Target, holo-[acyl-carrier-protein] synthase from Chlamydiota: MSPILGLGIDIVEIDRIRKGIEEHGFRFTERLFTEEERAYCDAHVDPSPHYAGRFAAKEAIVKALGVGFGKEVSWQDIKILNDEKGKPHVYFSPAFLARLAAPSFLISISHEKNYVVATALWIDQEK

Starting design, a 68-residue minibinder: MTIEELLQRFLDGEDDAETVVESIIENMGGDLDEDEKAEVMEAINEVIEESDDPIEAKELFYYFIALI

A model of the two together, with the target as the first chain:
Amino acid sequence: MSPILGLGIDIVEIDRIRKGIEEHGFRFTERLFTEEERAYCDAHVDPSPHYAGRFAAKEAIVKALGVGFGKEVSWQDIKILNDEKGKPHVYFSPAFLARLAAPSFLISISHEKNYVVATALWIDQEK
Amino acid sequence: MTIEELLQRFLDGEDDAETVVESIIENMGGDLDEDEKAEVMEAINEVIEESDDPIEAKELFYYFIALI
């Protein structure tokens, strides 16, 4: 049995992320997303839903962990990348992994025209 | 005013998110180093967790990121 250690959910308005990108450009995306994430998102005709999805996923993950972004966890410590089938996966920085045993997460991201919702389940790696 | 006092004004409904964030940045000298940015981010996250209106409280975060 794989007990659930935490649950997080976040909802993000896509146009709020779009506004941040349009008004501040690379300054905005560099602060919140890794280079690999930016490359993936920027490859799309409309990057904003993909940025919003990663933003929501990172928020959901830290909520599941019971922490917030700050001195202990930065936005750069969490990377959300899609595999060949489009399934999102979570990767953690070496600095983050040095502080926690390799946490196992299941994430799901869904969007509509205006909003993205992300969920994160922190599960016991024992299995 | 301290970061915590300014954020309390947001929680109390006395100032909006933009005003509070601008005041925080001004009080810290306007050019925050990475340690200072992380400190403010952590305080903002605590406010978002405490707030009854997380959509409104997230404006603190968005304004902060946009101005730093």

The target site combines helices, strands and a loop. The helices carry hydrophobic residues (Ile17, Phe28, Leu32, Phe55, Trp75) and basic ones (Arg16, Lys19, Arg27, Arg31). The strands supply Asp10 to Glu13 and Tyr115, and the loop runs from Gly68 to Lys71. All structures and binding outcomes here are computed, with no measurements behind them. The starting design, which has no reliable pose on the target, is the first incumbent, the design on which a candidate is built and against which it is judged.

Candidate 1, the K58S+E59Q variant, is predicted to bind the target worse. It removes neighboring positive and negative charges from binder helix 4. Neither design docks convincingly, so no contacts explain the decline.

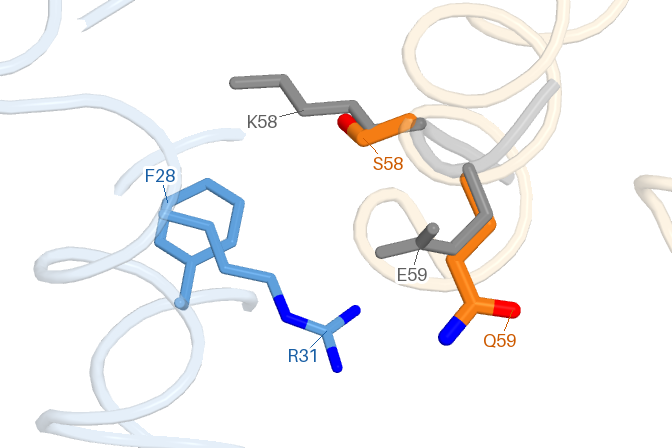
K58S+E59Q near target Phe28 and Arg31, with the old binder laid onto the new pose, old side chains gray, new ones orange and target residues blue. In every panel, a dashed line is a polar contact in that particular model; the text follows the consensus of the predictions, so the two can differ.

Candidate 2, A38I+F61Y+I65Q, is evaluated for its effect on binding, and the computed call is unfavorable. Binder helix 3 gains a branched side chain and helix 4 becomes more polar. The pose remains uncertain, and no one substitution can be blamed.

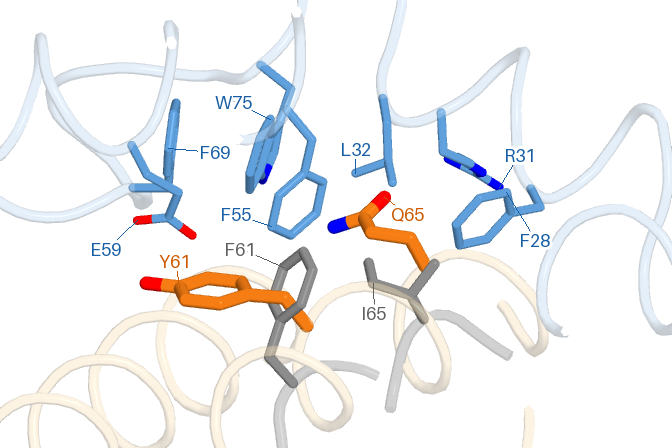
F61Y+I65Q with target residues including Phe28, Arg31, Leu32, Phe55 and Trp75.

Comment on candidate 3, E34R+E49R+E59Q: seems to hurt predicted binding. The binder loses three acids and gains two arginines. That shift may suit a site rich in basic residues poorly, but there is no dependable pose to check this against.

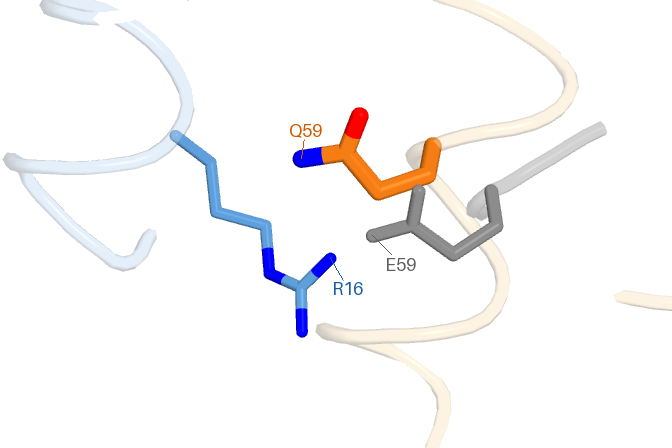
E59Q beside target Arg16.

Candidate 4, the A38T+E59Y+I65V variant, is expected to bind worse. The binder gains a hydroxyl at 38, trades an acid for a ring at 59 and loses a carbon at 65. Its placement is still unresolved, and the starting design stays the incumbent.

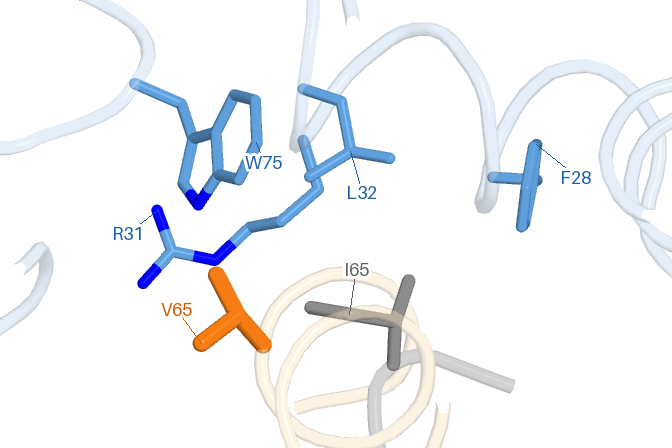
I65V with target Phe28, Arg31, Leu32 and Trp75.

For candidate 5, M41Q+Y62F+I68T, the call on predicted binding is favorable, and it becomes the incumbent. A defined pose now appears. Binder Gln41 rests against target Phe69, and binder Thr68, at the end of the chain, hydrogen-bonds to target Arg31. Binder Phe62, in helix 4, settles among target Arg16, Ile17, Phe28 and Phe55.

Removing the tyrosine hydroxyl plausibly makes the ring easier to bury in this mostly hydrophobic patch, while threonine offers a side-chain hydrogen bond that isoleucine cannot. The three substitutions arrive together, so the gain belongs to the set.

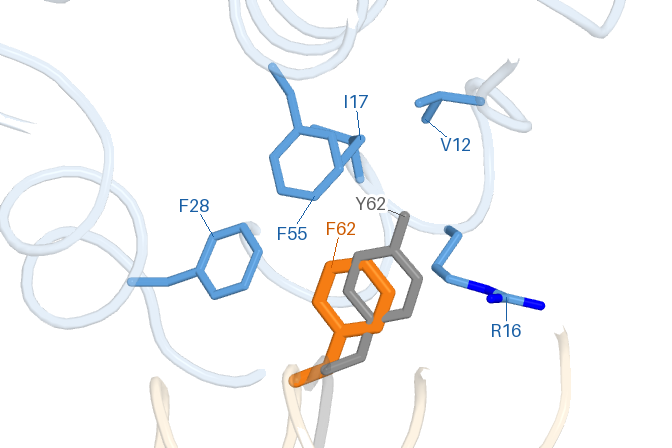
Y62F among target Val12, Arg16, Ile17, Phe28 and Phe55.

Comment on candidate 6, I65V: seems not to matter for predicted binding. Like the isoleucine, binder Val65 lies against target Phe28, Arg31 and Leu32, although its backbone hydrogen bond to that arginine is missing. The smaller side chain apparently covers the patch adequately. The incumbent keeps Ile65.

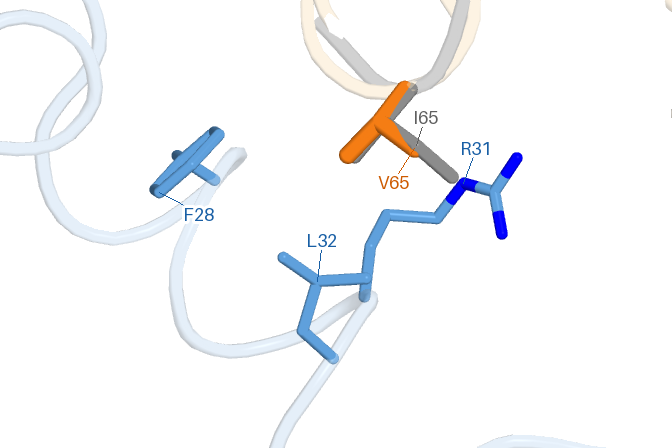
I65V against target Phe28, Arg31 and Leu32.

Candidate 7, the F61T+I65V variant, is predicted to bind far better, and both substitutions carry forward. Binder Phe61 touches target Leu32, Phe55 and Trp75, whereas its threonine replacement touches only Trp75. Binder Val65 keeps the isoleucine's contacts, backbone hydrogen bond included, and adds target Trp75. Elsewhere, binder Gln41 also reaches that tryptophan, and binder Ile55 meets target Ile11 and Arg16.

Since I65V alone is neutral, the gain points to F61T, at least alongside valine. A likely reading is that the bulky ring holds helix 4 off the surface, and a smaller residue gives up contacts of its own to let its neighbors seat more closely.

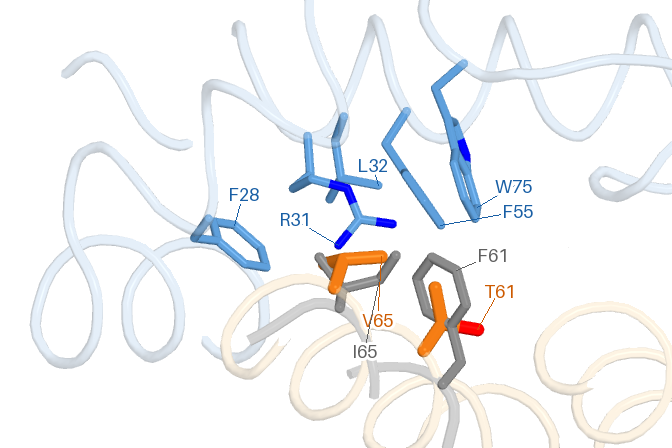
F61T+I65V with target Phe28, Arg31, Leu32, Phe55 and Trp75.

Candidate 8, A38R+N45G+T68R, receives a strongly unfavorable binding prediction, and the pose is no longer reliable. In the incumbent, binder Ala38 sits against target Gly70 and Lys71, binder Asn45 hydrogen-bonds to the backbone of target Phe69, and binder Thr68 bonds to target Arg31. Each new arginine could bring bulk and positive charge next to a basic residue, while glycine removes a bonding side chain and may loosen helix 3. These effects cannot be separated.

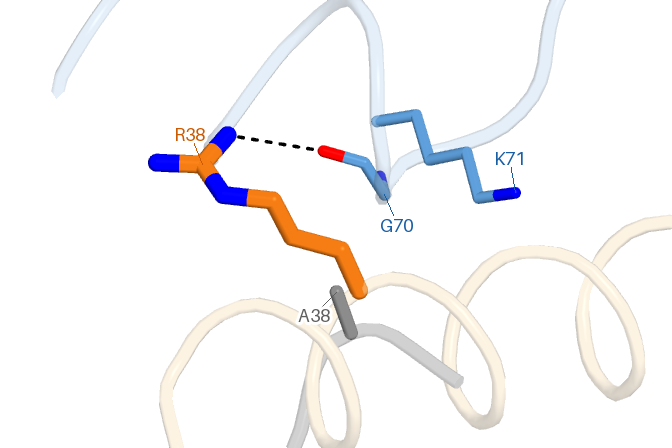
A38R beside target Gly70 and Lys71.

Comment on candidate 9, E59D: seems to help predicted binding, and it becomes the incumbent. Both acids at binder position 59 lie against target Arg16 and form a salt bridge with it, while binder Ile55 loses its contact with that arginine. The shorter aspartate may hold the charge pair with less flexibility to give up, but the contacts alone do not explain the gain.

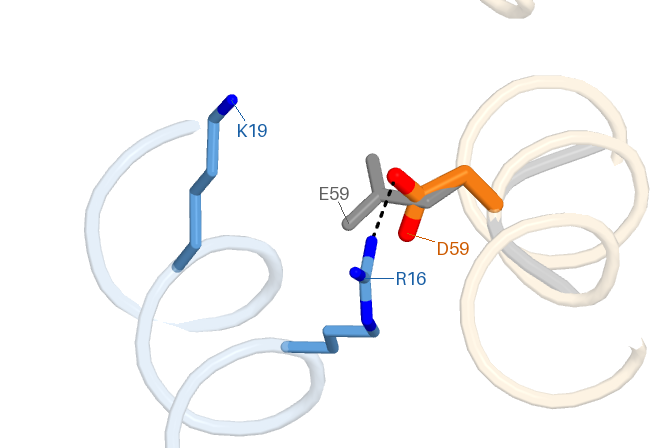
E59D with target Arg16 and Lys19.

Candidate 10, the E56P variant, binds far worse in the prediction. Binder position 56, early in helix 4, touches target Arg16 both before and after, so no lost contact accounts for the drop. Removing a negative charge beside the arginine is one possible cause, and proline's constrained backbone may add to it.

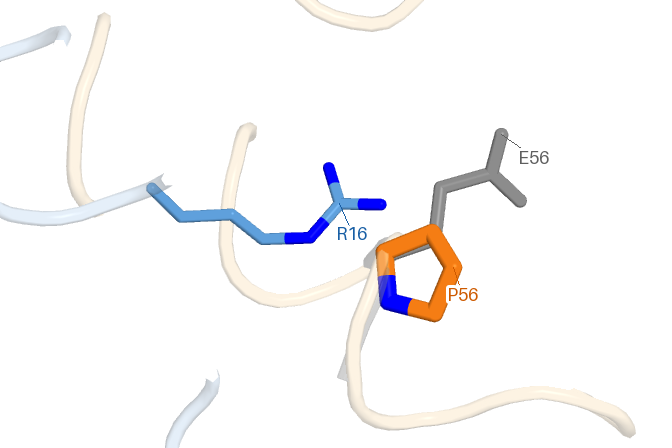
E56P beside target Arg16.

Candidate 11, K58A, is evaluated for binding, and the computed call is strongly unfavorable. Binder Lys58 forms a salt bridge with target Asp10 and a hydrogen bond to the backbone of target Ile11. Alanine's side chain can make neither, and the variant cannot be placed with confidence. The lysine appears to anchor helix 4 to the target strand.

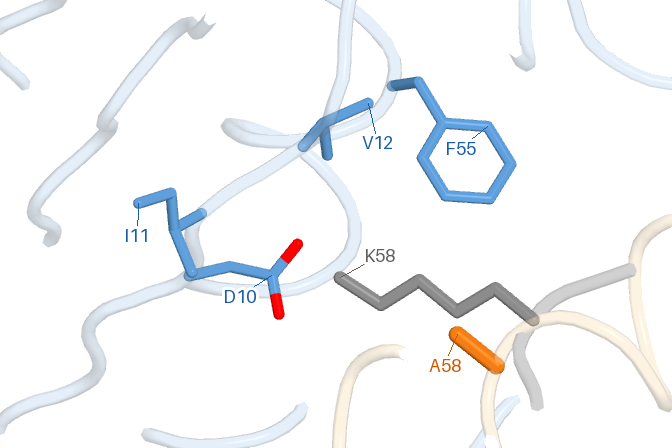
K58A with target Asp10, Ile11, Val12 and Phe55.

Comment on candidate 12, D59S: seems to hurt modelled binding. Binder Ser59 hydrogen-bonds to target Arg16, but the aspartate's salt bridge and packing are gone. A neutral hydroxyl looks like an incomplete substitute for a carboxylate facing this arginine.

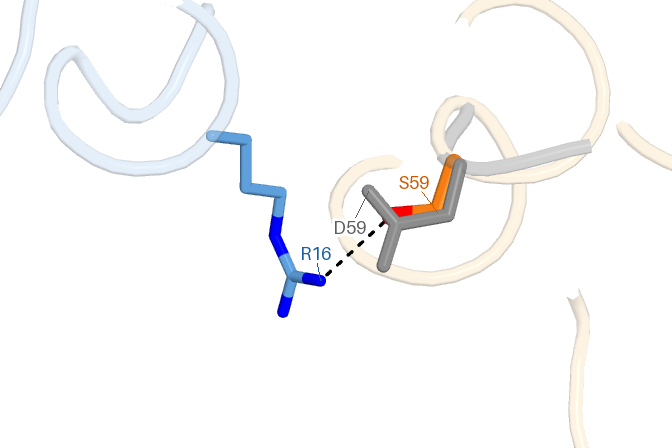
D59S beside target Arg16.

Candidate 13, the R9K variant, is predicted to bind about as well as the incumbent and is not kept. Neither residue at this position in binder helix 1 makes lasting contact with the target. A backbone hydrogen bond from binder Leu67 to target Arg27 drops out, at no evident cost.

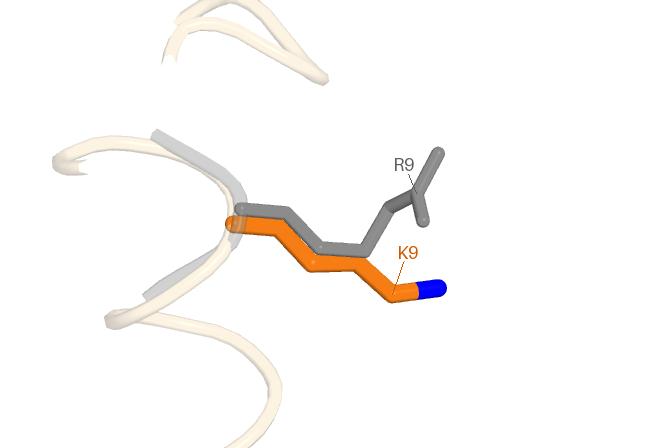
R9K, with no target residue close enough to draw.

For candidate 14, D15L, the call on predicted binding is neutral, and the incumbent stands. This binder loop position does not steadily engage the target as either an acid or a hydrophobe, which probably explains its tolerance. The bond between binder Leu67 and target Arg27 again disappears.

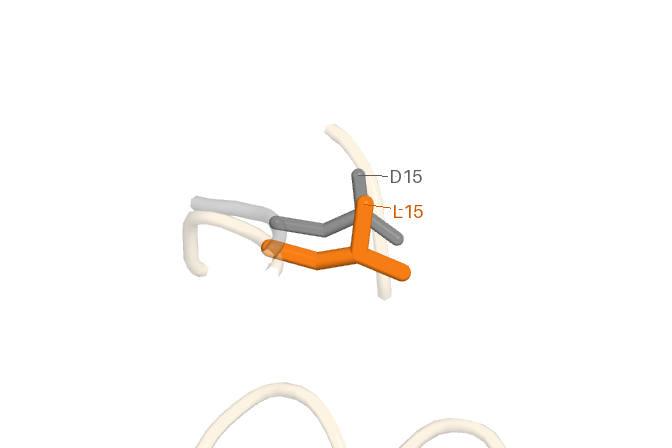
D15L, with no target residue within drawing range.

Comment on candidate 15, E36Q+P54K+I55Q: seems to make little difference to predicted binding. Binder positions 36 and 54 have no persistent target contacts in either design. Binder Ile55 leans on target Ile11 and Tyr115. Glutamine there instead hydrogen-bonds to the backbone of target Ile11 and Glu13, lies against target Val12, Glu13 and Arg16, and bonds to that arginine through its own backbone. Binder Glu56 meanwhile loses touch with target Arg16.

The new polar bonds may only repay the lost packing and the cost of shedding water. The incumbent is unchanged.

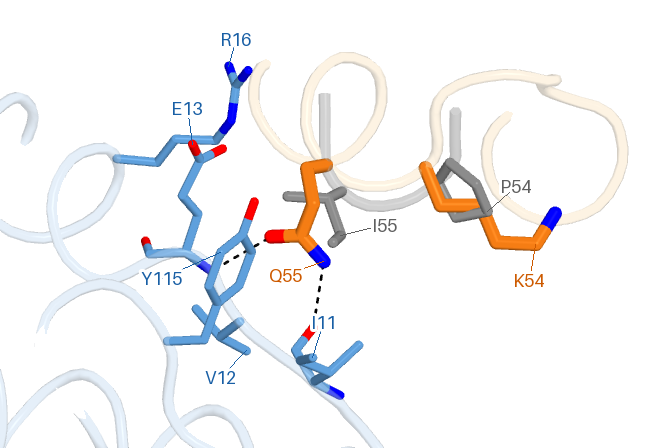
P54K+I55Q with target Ile11, Val12, Glu13, Arg16 and Tyr115.

Candidate 16, the K37R+E56D+F64Q variant, is expected to bind far worse, and its pose is uncertain. In the incumbent, binder Lys37 sits near the like charge of target Arg31, binder Phe64 only grazes that residue, and binder Glu56 rests on target Arg16. Arginine preserves the possible repulsion, aspartate keeps the charge with less reach, and losing the ring could disturb the binder's own packing. Which matters most is unresolved.

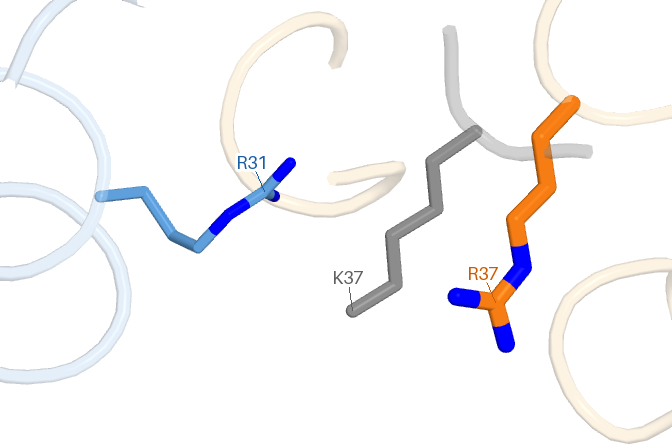
K37R near target Arg31, with the variant laid onto the earlier design's pose.

Candidate 17, E56Q+F62V, draws a strongly unfavorable call on computed binding. Binder Gln56 does not maintain the glutamate's contact with target Arg16. Binder Phe62 spans target Arg16, Ile17, Phe28, Leu32 and Phe55, and of these valine reaches only Phe28. An underfilled hydrophobic patch and a lost charge are both plausible contributors.

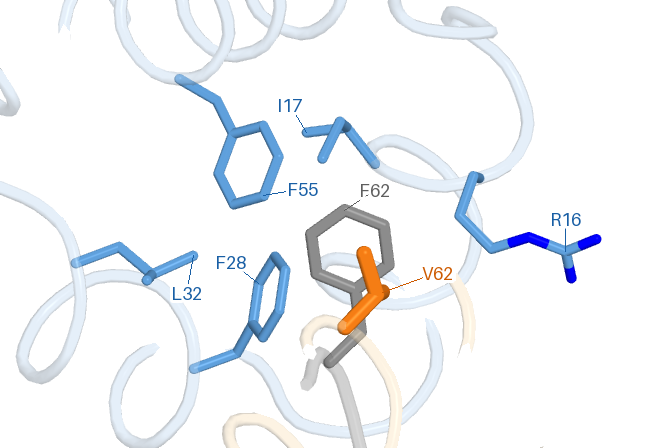
F62V among target Arg16, Ile17, Phe28, Leu32 and Phe55.

Comment on candidate 18, V47A: seems not to matter for predicted binding, and it is not adopted. This position in binder helix 3 has no stable target contact with either side chain. Binder Lys58 picks up a contact with target Phe55, without apparent benefit.

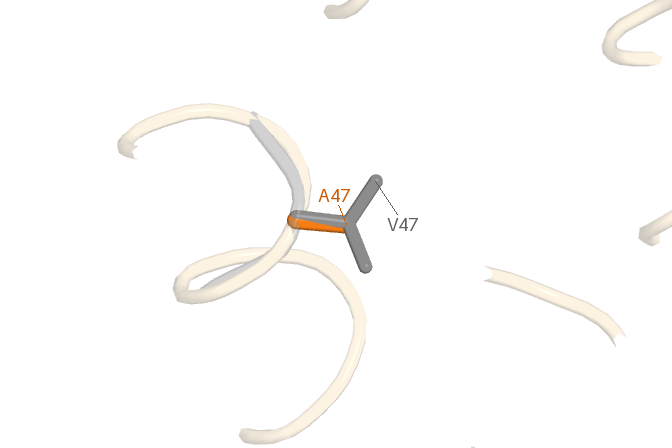
V47A, with no target residue near enough to show.

Candidate 19, the E56L variant, is predicted to bind far worse. Binder Leu56 fails to hold the contact with target Arg16, and binder Ala66 loses its packing against target Phe28. Leucine suits helices well, so backbone strain is an unlikely explanation here. Together with the proline result, this suggests that the glutamate's charge near the arginine matters, even though no salt bridge is seen.

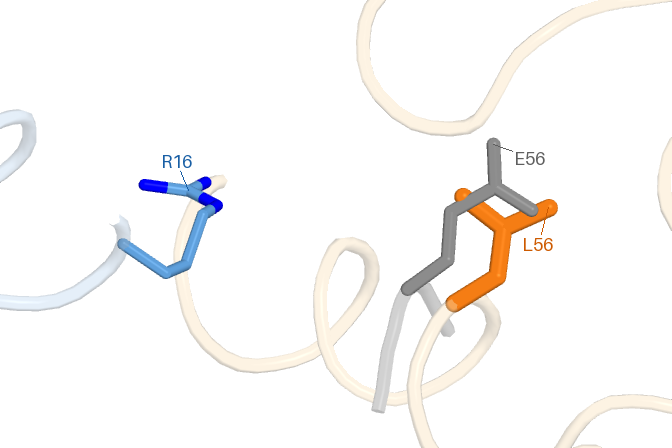
E56L beside target Arg16.

The best design overall is candidate 9, carrying M41Q+E59D+F61T+Y62F+I65V+I68T: MTIEELLQRFLDGEDDAETVVESIIENMGGDLDEDEKAEVQEAINEVIEESDDPIEAKDLTFYFVALT

It is predicted to bind far better than the starting design, and its interface is modelled with confidence.

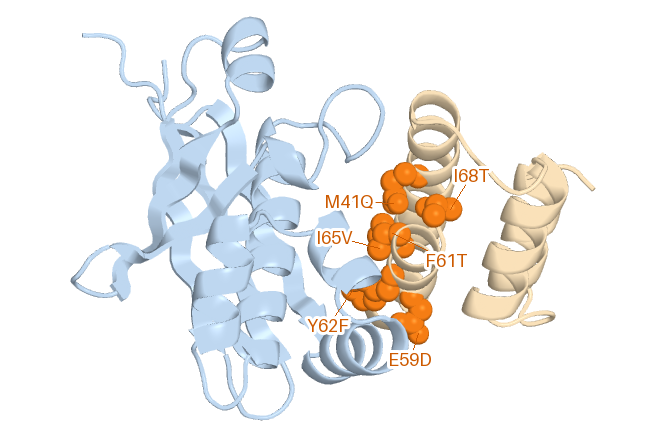
The final complex, with the target pale blue, the binder pale orange and side chains that differ from the start as orange spheres.

The predictions favor a binder whose helix 4 carries most of the interface, with hydrophobic bulk in the right place. That means phenylalanine at binder position 62 for the patch around target Phe28 and Phe55, a compact threonine at 61 against target Trp75, and a branched aliphatic residue such as valine at 65. Charges flank this core: binder Lys58 pairs with target Asp10, while binder Glu56 and Asp59 face target Arg16. At 59, aspartate is preferred to both glutamate and serine.

In the favored design, binder Ala38, Gln41, Glu42 and Asn45 line the target loop from Phe69 to Lys71, and binder Thr68 hydrogen-bonds to target Arg31, though none of these is tested alone. The predictions disfavor phenylalanine at binder position 61 and loss of charge at 56, 58 or 59. Combined substitutions also caution against shrinking Phe62 or adding arginines to the binder near the target's basic residues. Single substitutions away from the interface, at binder positions 9, 15 and 47, leave predicted binding about the same.